User: The target is an NADP-dependent oxidoreductase domain-containing protein from Agaricomycetes: MTPEQPTTNMPYVRLGKSGLKVSRLILGCMSYGSPEWQGWVLNEEEGLKHIKSAYDMGINAFDTANVYSNGLSEIILGKAIKQHNLPRDEIVVMTKLWGTVGRSTSDGLFWSSTTEIESKRYANQQGLSRKHIFESIKHSLERLQLDYVDLLQCSSRFLLS
The starting minibinder has 66 residues: MRRLTFEELLQEVLENLEEYEEMSRSGGQIIVPRRRRDPDAPPAPPKLYAVPEDPDDDRVIAIYLN

Here is the predicted structure of the unmutated complex.
Amino acid sequence: MTPEQPTTNMPYVRLGKSGLKVSRLILGCMSYGSPEWQGWVLNEEEGLKHIKSAYDMGINAFDTANVYSNGLSEIILGKAIKQHNLPRDEIVVMTKLWGTVGRSTSDGLFWSSTTEIESKRYANQQGLSRKHIFESIKHSLERLQLDYVDLLQCSSRFLLS
Amino acid sequence: MRRLTFEELLQEVLENLEEYEEMSRSGGQIIVPRRRRDPDAPPAPPKLYAVPEDPDDDRVIAIYLN
């Protein structure tokens, strides 16, 4: 049985010129993950509550990235989708790849230089090579517990909070 | 002034969305003023993005919630 959908005043729009319809507000998930990554990051318990509250207010679009808390942001979003039974057909899941996902959730590679990252044995783990793209997508889908994402952003310019 | 709940912040952003869209036409970011009074308070709330109604406008408005 599909959960009853909440009624809201949230307007929906077409995302650019695509066929995707999204709520006018998109929830950024950069701040859900490990507070050890950055002090403004909320932990899993708070992240799960925020994602549920956003959906209940009419948000159907969620933006994350593989580098956010070195994968933990994607894990939290995936858990929220499962735990709150958010309808996959309605929601739009967006993630990103380019940067290096660190081996520890607290690793600050997001703010590190390419040279510093290379010195730490992360060969083939940044940029838009075919190898990095395929491995990144595979790992993102595992963390999200999804068979697909609706949008994948591939730009080093997405260093924003 | 008390700290608003996440739900209250979402509602405030939704109610003021047209105003934020107009403010952002200079290409800037929208930062909702801080409501905390405790320096040991939890990390900053999550960021919201606003999608323009005009499909020819490809600028997404970043809204920072402190």
């Amino acid at each position: 049985m599909t959960p009853e959908q909440p009624t809201t005043n949230m307007p929906y729009v077409r995302l650019g010129k695509s066929g995707l319809k999204v709520s006018r507000l998109i929830l950024g998930c950069m701040s859900y993950g490990s507070p050890e990554w950055q002090g403004w990051v909320l932990n899993e318990e708070e992240g799960l509550k925020h994602i549920k509250s956003a959906y209940d207010m009419g948000i159907n679009a969620f933006d994350t990235a593989n580098v956010y808390s070195n994968g933990l942001s994607e894990i939290i979003l995936g858990k929220a989708i499962k735990q709150h039974n958010l309808p996959r057909d309605e929601i739009v899941v967006m993630t990103k790849l380019w940067g290096t996902v660190g081996r520890s959730t607290s690793d600050g590679l997001f703010w590190s230089s390419t040279t510093e990252i290379e010195s730490k044995r992360y060969a083939n783990q940044q940029g838009l090579s075919r190898k990095h793209i395929f491995e990144s997508i595979k790992h993102s889908l595992e963390r999200l517990q999804l068979d697909y994402v609706d949008l994948l952003q591939c730009s080093s310019r997405f260093l924003l909070s | 002034m008390r700290r608003l709940t996440f739900e209250e912040l979402l509602q405030e952003v939704l109610e003021n969305l047209e105003e934020y869209e107009e403010m952002s036409r200079s290409g800037g970011q929208i930062i909702v003023p801080r409501r905390r009074r405790d320096p040991d308070a939890p990390p900053a709330p999550p960021k919201l993005y606003a999608v323009p109604e005009d499909p020819d406008d490809d600028r997404v408005i970043a809204i920072y919630l402190n």
Where do they meet?

Reply: The binder's first helix lies against target Leu25, His50, Ser53 and Met57, while its second strand and the following loop pair with the target backbone from Arg24 to Gly28. All complexes here are computer models, so structures and outcomes are predicted, not measured.

User: What does the first step, p.Glu7Trp with p.Leu17Lys, do?

Reply: In the binder's helix, Glu7 hydrogen-bonds to target Ser53, and Leu17 rests against target Arg24 and Leu25. The variant scores below the start and has no reliable placement. Either mutation could be responsible.

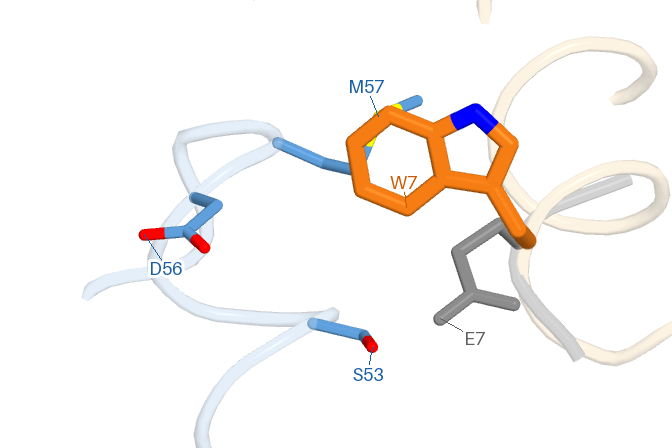
Binder p.Glu7Trp, old side chain gray and new orange, with target Ser53, Asp56 and Met57 in blue. In every panel, a dashed line is a polar contact in that particular model; the discussion ignores those that don't recur across predictions.

User: And p.Ala44Phe with p.Tyr49Val?

Reply: Binder loop residue Ala44 grazes target Trp40, while strand residue Tyr49 contacts target Ile26 and Gly28. Predicted affinity is essentially unchanged, so the start remains the working design. Phe44 meets Trp40, and Val49 keeps only the backbone hydrogen bond to Ile26. A gain may offset a loss.

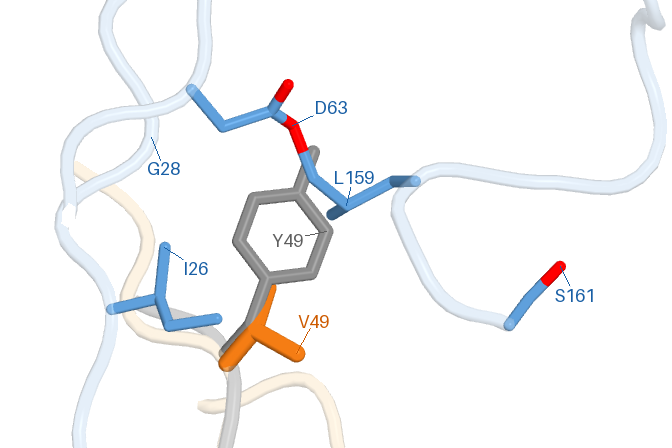
Binder p.Tyr49Val near target Ile26 and Gly28.

User: What about p.Phe6Leu with p.Val51Trp?

Reply: The binder's helical Phe6 touches target His50 and Ser53, and its loop residue Val51 touches target Val13 and Ile26. The modelled interaction gets weaker, and the placement is uncertain. Leucine may be too small, tryptophan too large, or both.

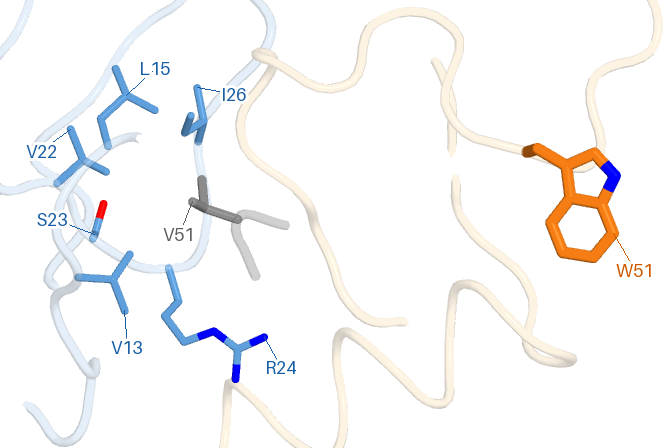
Binder p.Val51Trp overlaid on the earlier pose, near target Val13, Arg24 and Ile26.

User: How does p.Ala44Leu fare?

Reply: Binder Ala44 hardly reaches target Trp40. This mutation is expected to enhance affinity and enters the working design. Leu44 lies against Trp40, probably covering more of its ring, and binder Lys47 gains packing and a hydrogen bond with target Tyr32.

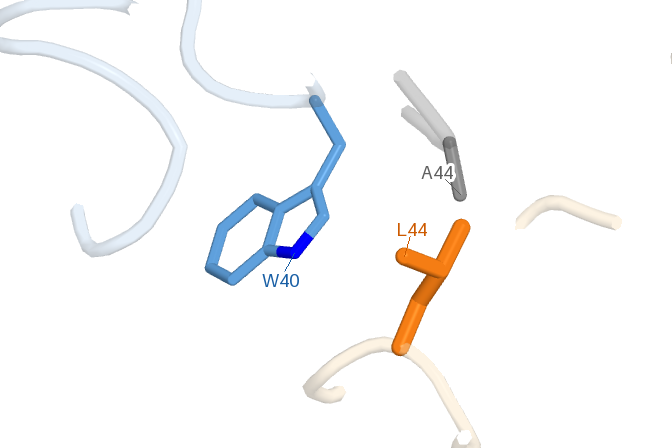
Binder p.Ala44Leu beside target Trp40, with the old binder overlaid on the new pose.

User: What follows from p.Val13Ala with p.Glu18Asp?

Reply: On the binder's helix, Val13 touches target Leu25, while Glu18 has no steady partner. The pair scores above the working design and is carried forward. Ala13 still touches Leu25, and Asp18 forms a salt bridge with target Arg24. The helix also gains contacts with target Pro11 and Ser53, though its Gln11 leaves target Met57. It may seat better, but neither mutation can be credited alone.

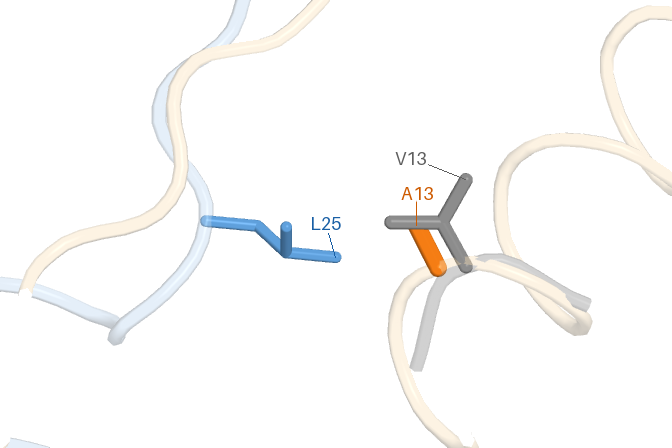
Binder p.Val13Ala beside target Leu25.

User: And p.Glu7Thr with p.Glu53Tyr?

Reply: Binder Glu7 hydrogen-bonds to target Ser53, and binder Glu53, in a loop, forms a salt bridge with target Arg24. This step is expected to reduce affinity. The binder sits differently, with Thr7 making little contact and Tyr53 hydrogen-bonding to target Asp63 and Gln153. The new bonds apparently fail to compensate for the old.

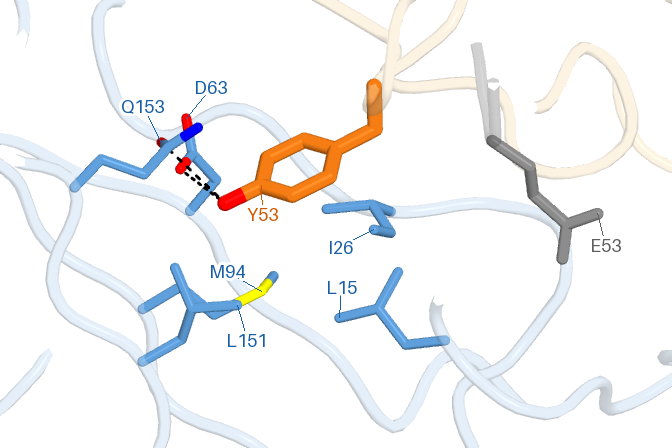
Binder p.Glu53Tyr near target Asp63 and Gln153, with the old binder overlaid on the new pose.

User: What does p.Leu48Ile do?

Reply: Leu48, on the binder's strand, lies against target Leu27. The modelled interaction gets much weaker. Ile48 meets target Leu25 instead, and binder Lys47 loses its hydrogen bond to target Ser31. Branching closer to the backbone probably spoils the fit despite similar hydrophobicity.

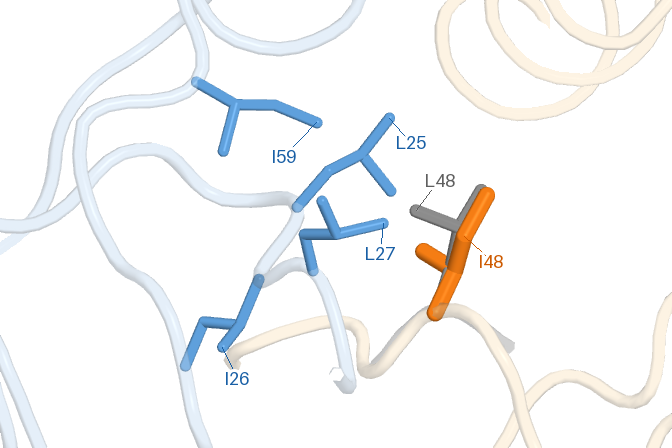
Binder p.Leu48Ile near target Leu25 and Leu27.

User: How about p.Leu17Gln?

Reply: Binder Leu17 nestles among target Pro11, Arg24 and Leu25. The variant scores far below the working design, with no dependable pose. A polar amide likely suits this largely nonpolar patch poorly.

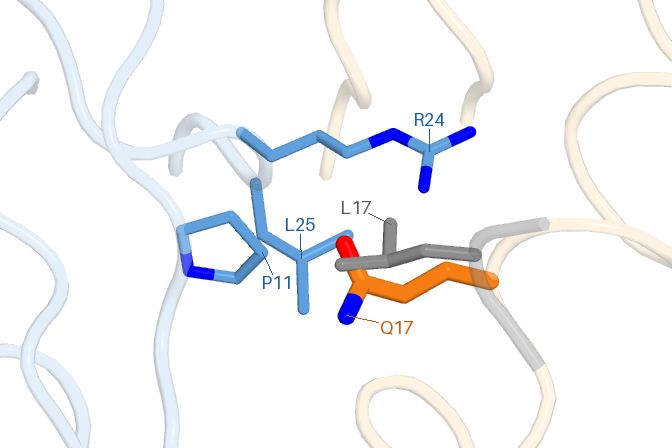
Binder p.Leu17Gln near target Pro11, Arg24 and Leu25.

User: And p.Phe6Thr?

Reply: Binder Phe6 now contacts target Leu27, His50 and Ser53. The mutation is expected to reduce affinity sharply, and no clear arrangement emerges. Threonine presumably cannot span the surface the ring covers.

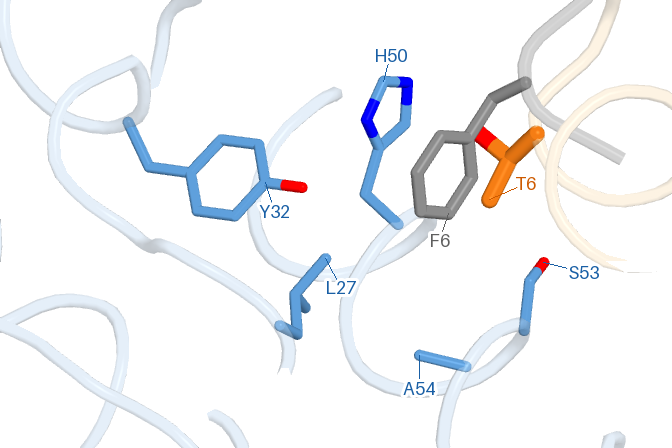
Binder p.Phe6Thr near target Leu27, His50 and Ser53.

User: What happens with p.Leu17Phe?

Reply: This replaces the binder leucine facing target Pro11, Arg24 and Leu25. The modelled interaction gets far weaker, leaving the placement unresolved. Together with the glutamine result, this suggests that shape matters as well as hydrophobicity.

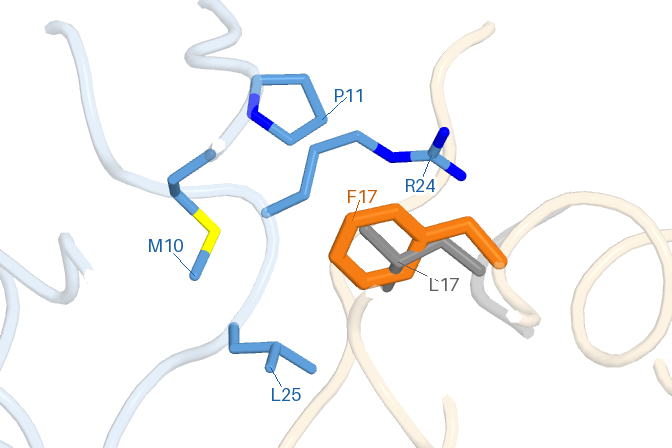
Binder p.Leu17Phe near target Met10, Pro11, Arg24 and Leu25.

User: What about p.Pro46Lys with p.Glu53Ser?

Reply: Binder loop residue Pro46 brushes target Gly28, and binder Glu53 pairs with target Arg24. The result scores below the working design. Lys46 reaches target Ser161, but the new serine lacks the salt bridge, and the binder loses contacts with target Met30 and Trp40. Lost loop rigidity or lost charge could explain it.

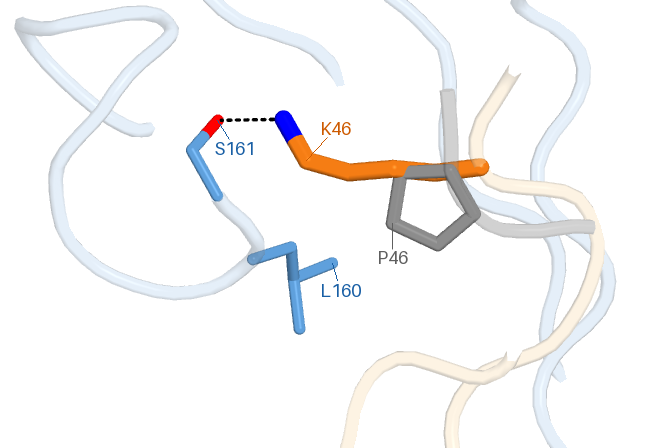
Binder p.Pro46Lys near target Leu160 and Ser161.

User: And p.Tyr49Leu with p.Asp56Asn?

Reply: Binder Tyr49 lies along target Ile26, and loop residue Asp56 now only skims target Lys17. Together the mutations are expected to reduce affinity greatly. No trustworthy pose remains to show why, and the earlier valine variant cautions against blaming tyrosine's loss alone.

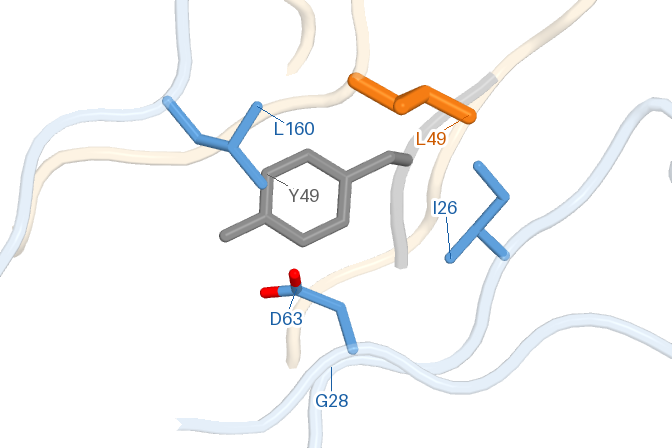
Binder p.Tyr49Leu overlaid on the earlier pose, near target Ile26 and Gly28.

User: How do p.Phe6Ala and p.Val51Thr fare together?

Reply: Binder Phe6 covers target Leu27, His50 and Ser53, while binder Val51 meets target Val13, Arg24 and Ile26. The pair scores far below the working design and cannot be placed reliably. Both mutations remove nonpolar surface, a plausible cause.

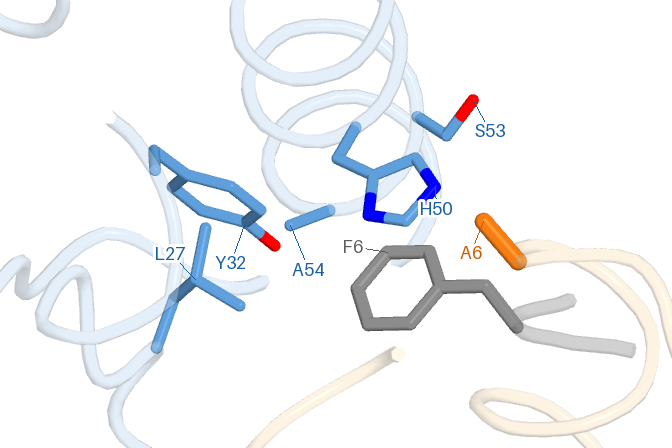
Binder p.Phe6Ala near target Leu27, His50 and Ser53.

User: What does p.Pro55Asn do?

Reply: Pro55, in a binder loop, makes only glancing contact with target Gly16. The modelled interaction becomes much weaker, with an uncertain pose. Contacts don't explain this, though proline may hold the loop in shape.

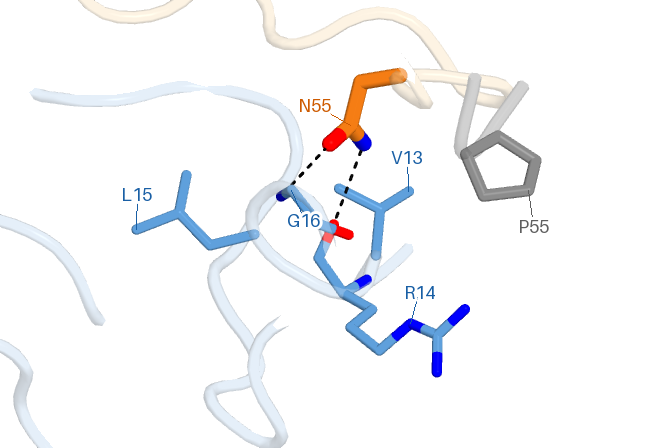
Binder p.Pro55Asn near target Val13 and Gly16.

User: And p.Glu53Leu?

Reply: Binder Glu53 offers target Arg24 both packing and an opposite charge. The mutation is expected to reduce affinity substantially. The binder shifts, Leu53 meets target Met94, and binder Pro45 leaves target Met30 and Trp40. As the tyrosine and serine variants also suggest, glutamate may help keep the binder aligned.

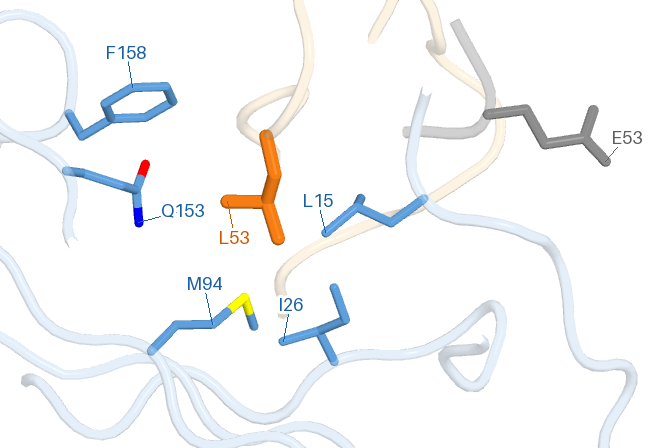
Binder p.Glu53Leu near target Ile26 and Met94, with the old binder overlaid on the new pose.

User: What about p.Glu7Lys with p.Leu48Glu?

Reply: Binder Glu7 bonds to target Ser53, and binder Leu48 rests on target Leu27. This step scores far below the working design, without a credible pose. Burying a charge beside Leu27 is probably costly, though the helix's charge reversal may contribute.

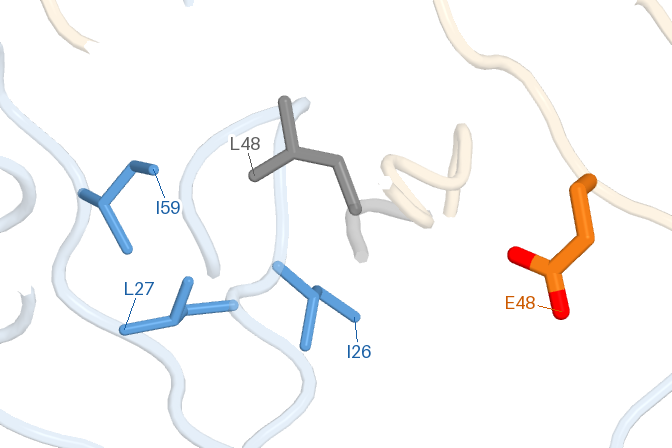
Binder p.Leu48Glu overlaid on the earlier pose, near target Leu27 and Ile59.

User: And p.Lys47Gly with p.Arg59Ala?

Reply: Binder strand residue Lys47 hydrogen-bonds to target Gly28, Ser31, Tyr32 and His50, whereas binder loop residue Arg59 has no consistent target contact. The modelled interaction weakens greatly, and the placement is doubtful. Glycine may cost hydrogen bonds and loosen the strand, but its effect is not isolated.

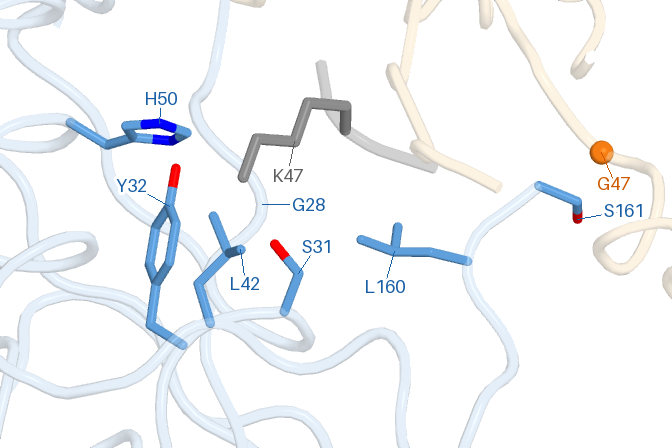
Binder p.Lys47Gly overlaid on the earlier pose, near target Ser31, Tyr32 and His50.

User: What happens with p.Glu21Phe and p.Val60Ile?

Reply: The binder's helical Glu21 forms a salt bridge with target Arg24, and its loop residue Val60 grazes target Leu160. The pair scores far above the working design and is kept. Phe21 only brushes Arg24, and Ile60 lightly touches target Leu159 and Leu160. These contacts don't explain so large a gain or show which mutation matters.

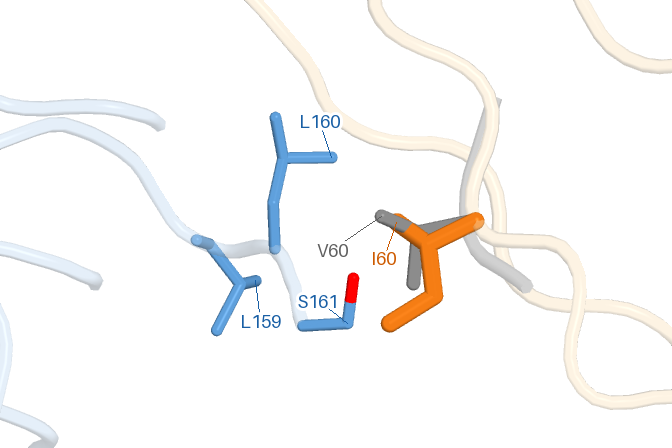
Binder p.Val60Ile near target Leu159 and Leu160.

User: Which design is best overall?

Reply: The one carrying p.Val13Ala, p.Glu18Asp, p.Glu21Phe, p.Ala44Leu and p.Val60Ile. It scores far above the start, with a confidently predicted interface.
Its sequence is: MRRLTFEELLQEALENLDEYFEMSRSGGQIIVPRRRRDPDAPPLPPKLYAVPEDPDDDRIIAIYLN

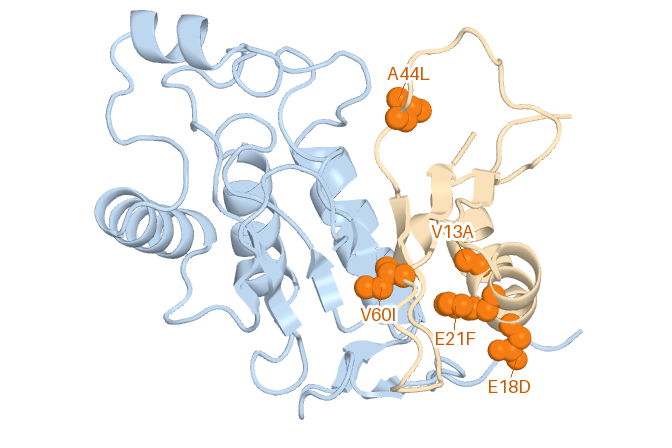
The final complex, with the target pale blue, the binder pale orange and side chains that differ from the start as orange spheres.

User: What does this target want from a binder?

Reply: The predictions favor closely fitted nonpolar side chains around a paired strand: binder Phe6 against target Leu27 and His50, binder Leu17 against target Pro11 and Leu25, binder Leu48 against target Leu27, and binder Leu44 on target Trp40. Binder Lys47, Tyr49 and Val51 supply the backbone pairing, with the lysine also bonding to target Ser31 and Tyr32.

They also favor keeping binder Pro55 and placing acidic binder residues at 18 and 53 near target Arg24, although Glu53 ends up only packing there. The binder's Ala13 with Asp18, and Phe21 with Ile60, are supported only as pairs. On the binder, the predictions argue against shrinking position 6, making 17 polar or aromatic, changing the branching or charge at 48, and removing the acid at 53.